Student: Which surface of the target, a predicted Fe-Mo cluster-binding protein of the NifX family from Negativicutes, does this 64-residue minibinder cover?

Tutor: It covers an exposed strand, the following loop and helix, and a neighbouring loop near the N-terminus. All structures and binding verdicts here come from computation, with no experiment behind them.

Student: The target sequence is MSYKVAISSTDGKVVNQHFGHTEKFLIVQVDEKKEYRFLEDRSIESPCNAGGHDEWALEKAVLAVSDCRYVLCAQIGGGAGRVLEIHGIQAITIRDFIENAMKKIIAYDAKQNKLKVKAEPVL

The starting binder is PVNLDDFDYDFDKSDQESMIIRLALAEGKSYSKESLEIIYNYVKKRPKKYPEYIKKFKKLLKKQ

The two are predicted to dock like this:
Amino acid sequence: MSYKVAISSTDGKVVNQHFGHTEKFLIVQVDEKKEYRFLEDRSIESPCNAGGHDEWALEKAVLAVSDCRYVLCAQIGGGAGRVLEIHGIQAITIRDFIENAMKKIIAYDAKQNKLKVKAEPVL
Amino acid sequence: PVNLDDFDYDFDKSDQESMIIRLALAEGKSYSKESLEIIYNYVKKRPKKYPEYIKKFKKLLKKQ
């Protein structure tokens, strides 16, 4: 099962940005073998710099990562976190090297999938 | 939101991680202050693994 992860980072090395201050997401794809590769950068107007509680800027930021299962950021406000959750995107806070963060999210995702498919019903 | 800072996972990453930390010390100006603080806290939590970097990062951060 393949999925995408959006990362709030300014230097491509550390998950270092608050979601509200993010001007760029690094998009990473995790494949079925739990290996990952960088896909692209996605530029946005920062939700906080667009006039604080500008619902348009927050909505645009959420839409920019709407194809991602997870957003990794150093911090996130409760309101933005709820909007991401409503759109089926799980907000993850983590302050680590991106390589470690990717290993952690891959392990986390695998544990969540085991909990969901504990019974063995298949088609 | 879920926090994974202290997610317990057995990583075998010492060589690659050491290289990344040494690069951050050498090229600290290519990292944001937020990133350098995160790396410093990372090495402080692991004093037996990275004792030689704690003072070096503390000094680097004071000059920011």

How do they meet?

Tutor: The binder's extended N-terminus pairs with the strand at target T93 and lies against target K104 and Y108. Its first two helices gather around target F97, and the second also reaches target D11, V14 and N16.

Student: Trial 1 changes the starting design, our first baseline, with V2P and D5N. What happens?

Tutor: The two are level by the score, so the baseline stays. In the binder's N-terminal loop, P2 keeps the backbone pairing with target T93 but loses target Y108. Binder N5 gives up the salt bridge to target R95 and gains packing on target I94.

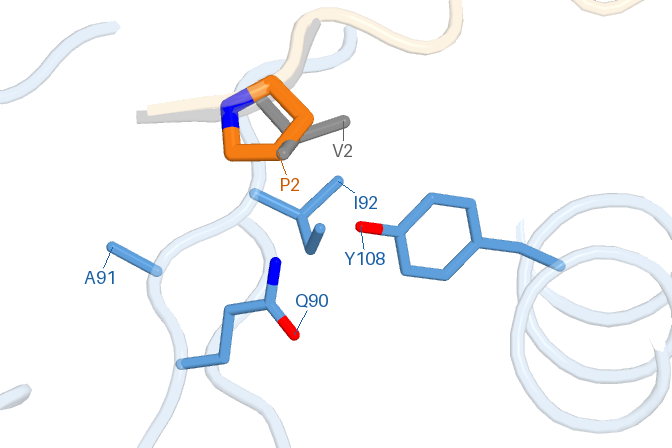
V2P beside target A91, I92 and Y108, with the old side chain gray, the new one orange and target residues blue. Throughout, dashed lines are the polar contacts of just the one model drawn; only those that persist from model to model count as bonds in the text.

Student: What about F7Y and Y42F in trial 2?

Tutor: The pair is superior by the score and becomes the baseline. Binder Y7 keeps target K104 and Y108 but leaves A107 and K111. In helix 2, F42 still rests on target D96 and F97, without the hydrogen bond to target N100. Both positions lose contacts, so these don't explain the gain.

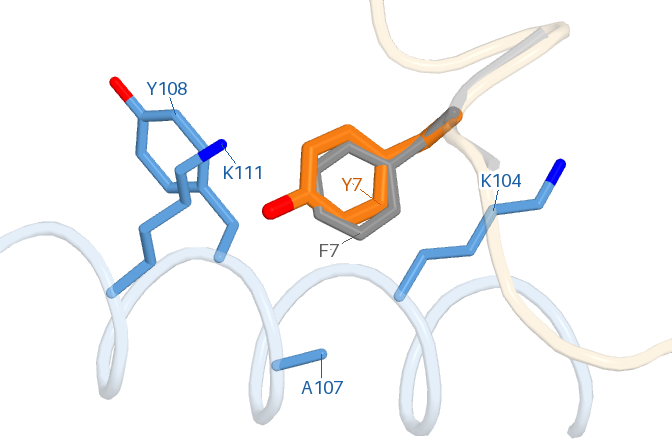
F7Y with target K104, A107, Y108 and K111.

Student: Trial 3 brings S30D and S35L.

Tutor: By the score it is far inferior, and no reliable pose emerges. Binder S30 only grazes the target, but S35 hydrogen-bonds to target D11 and N16. Leucine cannot make those bonds, a plausible cause, though aspartate near target D11 may also hurt.

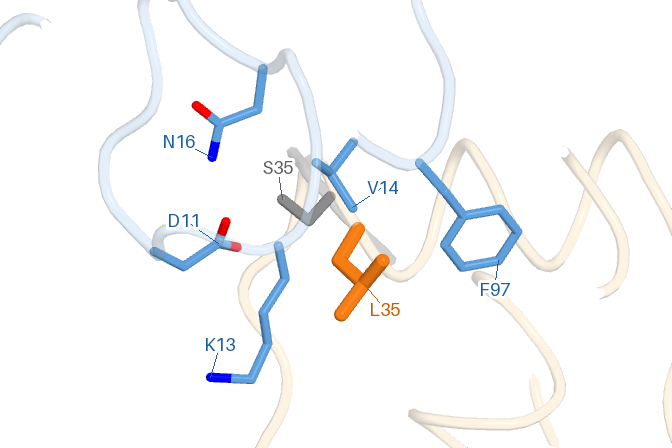
S35L, overlaid on the baseline pose, with target D11, V14 and N16.

Student: And S32R with I38H, trial 4?

Tutor: Far inferior by the score, with the binder's placement uncertain. Binder S32 hydrogen-bonds to target D11 and N16, while I38 nestles against target V14, N16 and R95. A long cation and a polar ring may suit these sites poorly.

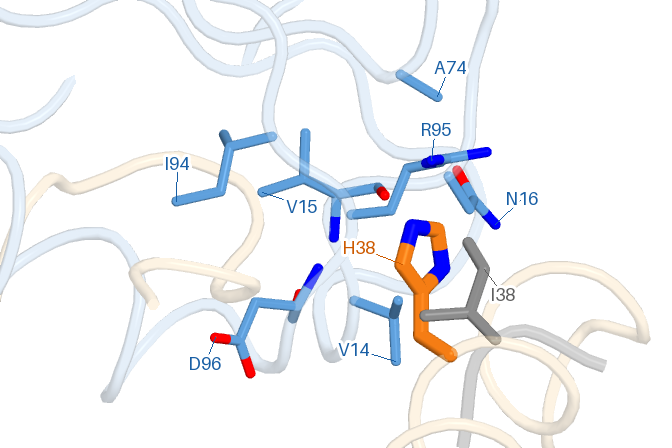
I38H, overlaid on the baseline pose, with target V14, N16 and R95.

Student: How does D6F fare in trial 5?

Tutor: It is inferior by the score. Either side chain at this loop position only brushes target K104. Elsewhere, despite some new contacts, binder L4 and F11 lose K104, and binder E17 loses its bond to target N100, so the harm may be indirect.

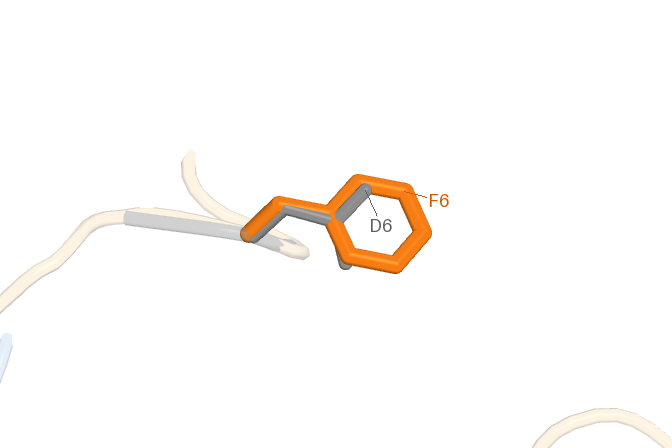
D6F, with no target residue near enough to draw.

Student: Trial 6 combines S32D and I38Q.

Tutor: The result is far inferior by the score, without a trustworthy pose. Aspartate would put negative charge beside target D11, and glutamine would make the packing on target V14 more polar. These two binder positions again change together, so neither can be singled out.

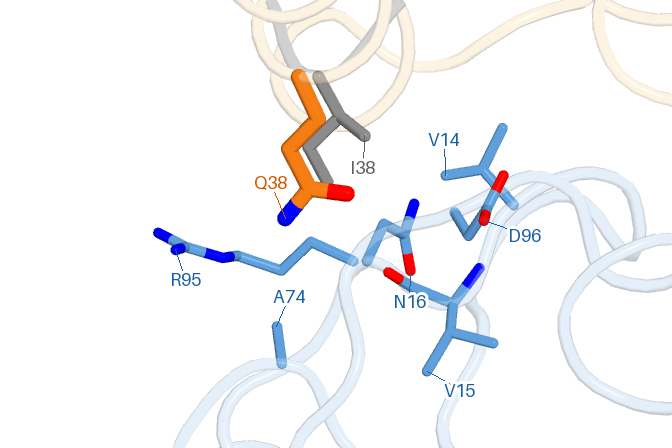
I38Q, overlaid on the baseline pose, with target V14, N16 and R95.

Student: What do D5N and Y7F do in trial 7?

Tutor: They leave the design inferior by the score. Binder F7 regains target A107, but N5 lacks the salt bridge to target R95, and binder N3 and L4 lose hydrogen bonds to target T93 and K104 respectively. Tyrosine may be preferable at position 7, though this pair doesn't isolate it.

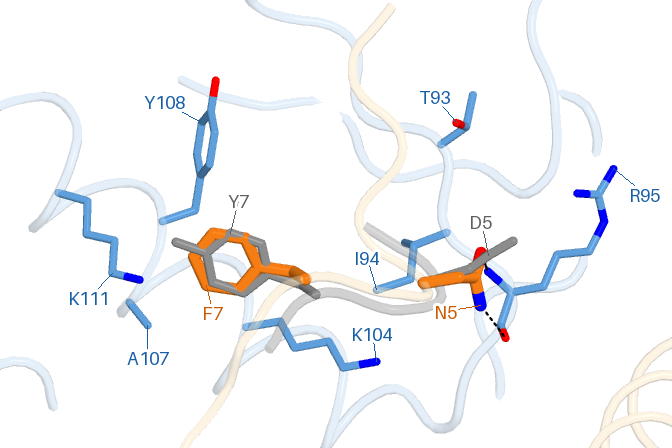
D5N and Y7F with target I94, R95, K104 and Y108.

Student: Trial 8 pairs D5N with S35T.

Tutor: This one is superior by the score, and both changes join the baseline. Binder T35 keeps the bonds to target D11 and N16, with an added methyl that may firm up packing on target V14. Binder N5 trades the salt bridge for packing on target I94. Binder V2 gains backbone pairing with target A91, and S14 bonds to target E99, while N3 releases target T93. D5N has now accompanied a tie, a loss and a gain, so its own worth is unclear.

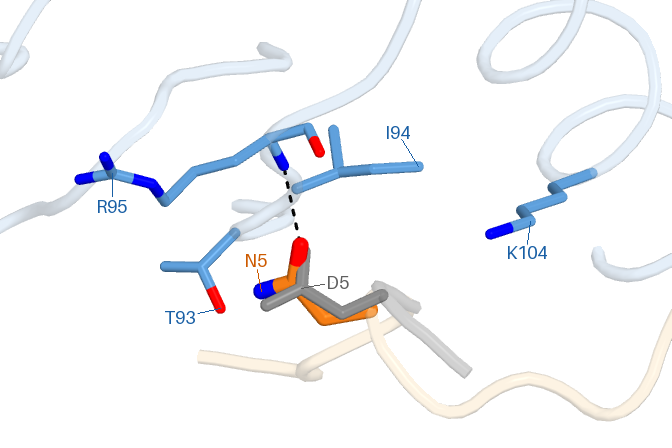
D5N with target T93, I94, R95 and K104.

Student: How about N5L and I20Y in trial 9?

Tutor: Far inferior by the score, and the pose is unresolved. Leucine cannot reproduce binder N5's hydrogen bond to the backbone of target R95. In helix 1, tyrosine may be too bulky where I20 fits against target K13 and F97.

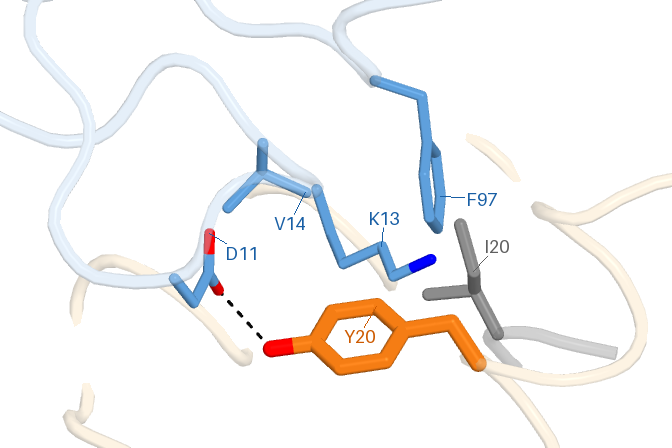
I20Y with target D11, K13, V14 and F97.

Student: Trial 10 makes Q16M and I39V.

Tutor: The score rates it far inferior. Binder Q16, in helix 1, lies against target E99, which methionine hardly reaches. Binder V39 still meets target F97 with one carbon fewer, and V2 loses its pairing with target A91. A looser fit is one possible reading.

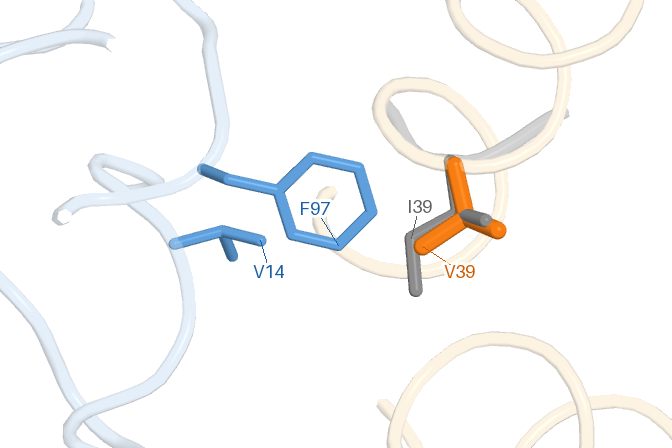
I39V with target V14 and F97.

Student: What comes of P1R and S14A in trial 11?

Tutor: A design far inferior by the score, with no dependable pose. Binder P1 sits compactly on target I76, A91 and T93, where a long, charged arginine may fit badly. Alanine also removes the hydroxyl that links binder S14 to target E99.

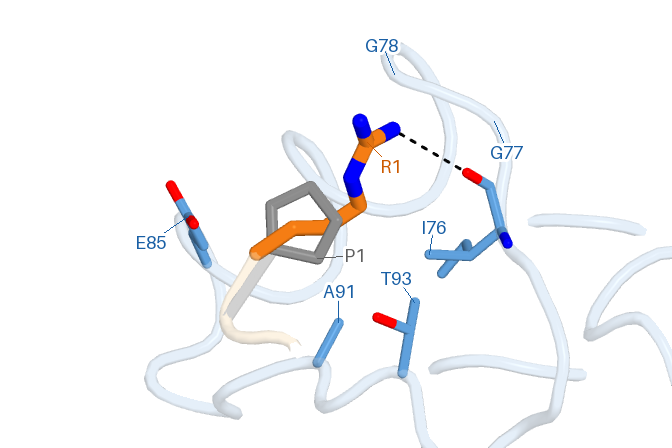
P1R with target I76, A91 and T93.

Student: Trial 12 is E34D alone.

Tutor: It proves far inferior by the score. Both side chains only skim target N16, so direct contacts explain little. Aspartate may destabilize binder helix 2, and binder E17 now lies near target E99, where like charges could repel.

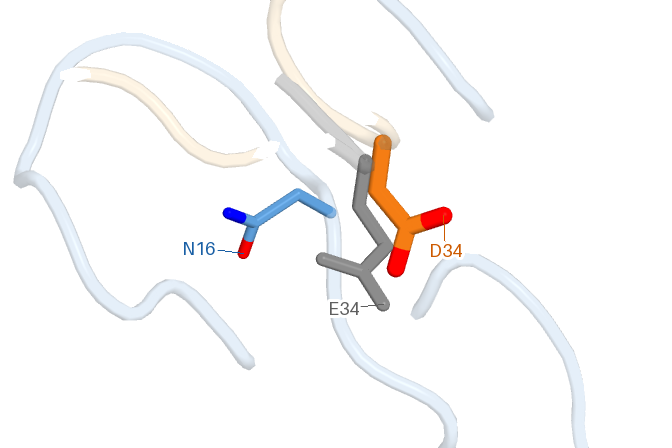
E34D with target N16.

Student: And Y9K with Y31M in trial 13?

Tutor: By the score, the variant is far inferior. Binder Y9 lies on target K104 and A107, whereas lysine finds no lasting contact, perhaps repelled by that lysine-rich helix. Binder M31 retains target K13, which makes Y9K the likelier cause, though unproven.

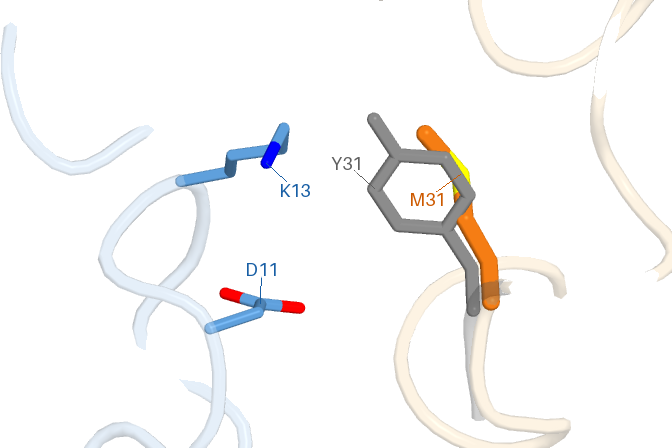
Y31M with target D11 and K13.

Student: What does E17Q do in trial 14?

Tutor: It is far superior by the score and enters the baseline. In helix 1, binder Q17 keeps the packing on target F97 and the hydrogen bond to target N100, and adds one to target E99. Glutamine has glutamate's reach but is neutral and can donate hydrogen bonds, so it probably turns a repulsive neighbour into a partner. Binder I38 also gains target D96.

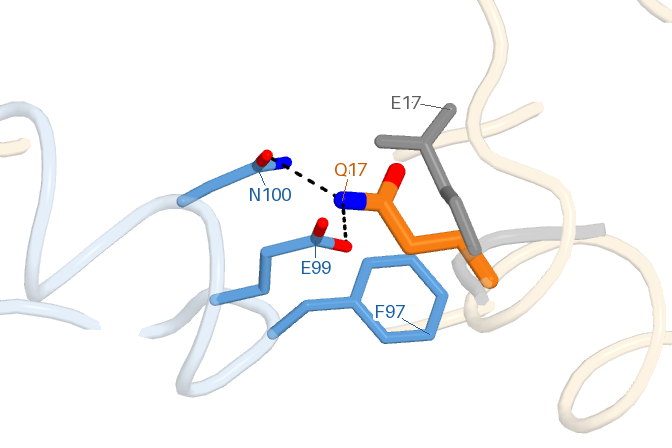
E17Q with target F97, E99 and N100.

Student: Trial 15 tries V2P and D12G.

Tutor: The score is about even, and the baseline stands. Binder P2 holds target I92, T93 and Y108 but loses the pairing with A91, consistent with proline's missing backbone NH. Binder P1 slips off target I76 and T93. Position 12 has no stable contact either way.

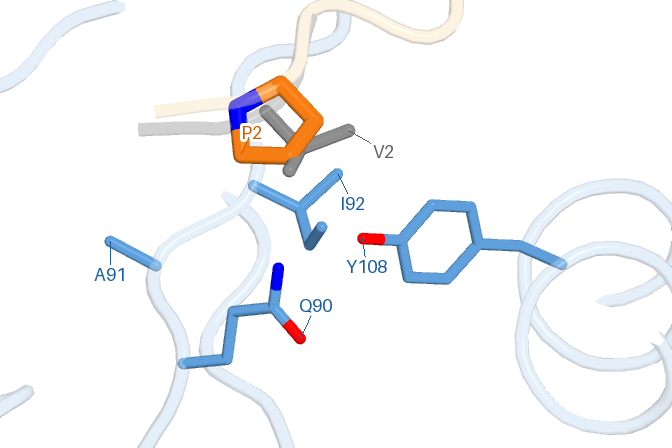
V2P with target A91, I92 and Y108.

Student: How do I21V and R46Y fare in trial 16?

Tutor: They come out far inferior by the score. Binder I21, in helix 1, presses on target F97, which the shorter valine scarcely reaches. Loop position 46 stays off the target, so lost packing is the natural suspect, although an effect on the fold remains possible.

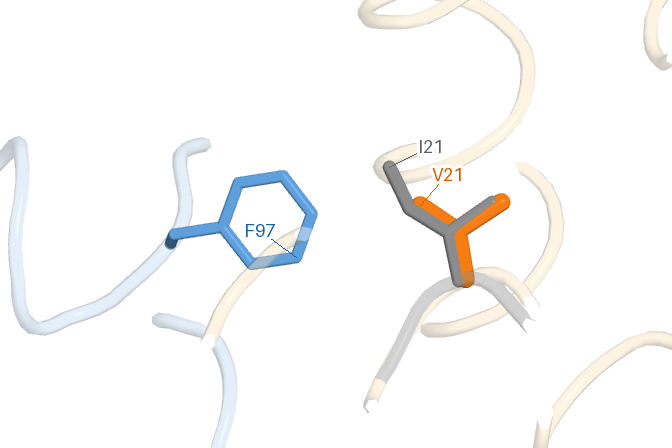
I21V with target F97.

Student: And Q16N with I54V in trial 17?

Tutor: Far inferior by the score, with no convincing pose. Binder Q16 only grazes target E99 in this baseline, and I54, in helix 3, makes no sustained target contact. The contacts don't explain the drop; the binder's own fold may suffer.

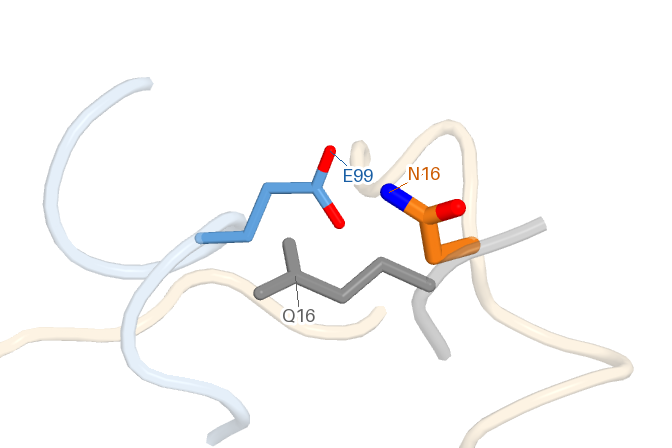
Q16N, overlaid on the baseline pose, with target E99.

Student: Which design is best overall?

Tutor: The one from trial 14, carrying D5N, F7Y, E17Q, S35T and Y42F. It is far superior to the start by the score, and its interface is predicted with confidence.

Its sequence is PVNLNDYDYDFDKSDQQSMIIRLALAEGKSYSKETLEIIYNFVKKRPKKYPEYIKKFKKLLKKQ

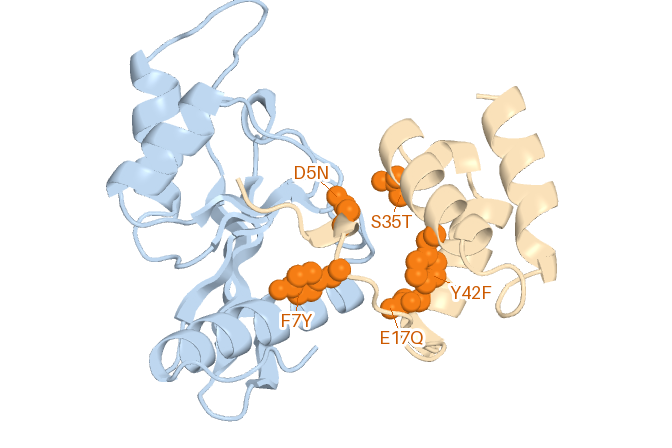
The final complex, with the target pale blue, the binder pale orange and side chains differing from the start as orange spheres.

Student: So what does this target want from a binder?

Tutor: The predictions favor an extended N-terminus whose backbone pairs with target T93, with compact nonpolar residues at binder positions 1, 2 and 4. Aromatics at 7, 9 and 11 cover the target helix around K104. Target F97 takes a hydrophobic collar of binder I20, I21, I39 and F42, while I38 covers target V14.

The best-supported polar preference is a neutral amide at binder position 17, bonding to target E99 and N100. The predictions also favor a small hydroxyl side chain at 35 for target D11 and N16, and keeping binder S14, S32 and a polar residue at 5.

They disfavor negative charge facing target E99, shortening the isoleucines around F97, and bulk or charge in the small polar sites, though most of that evidence comes from paired changes. Binder D6 and E34 are also worth keeping, since replacing either lowers predicted binding even though they hardly meet the target.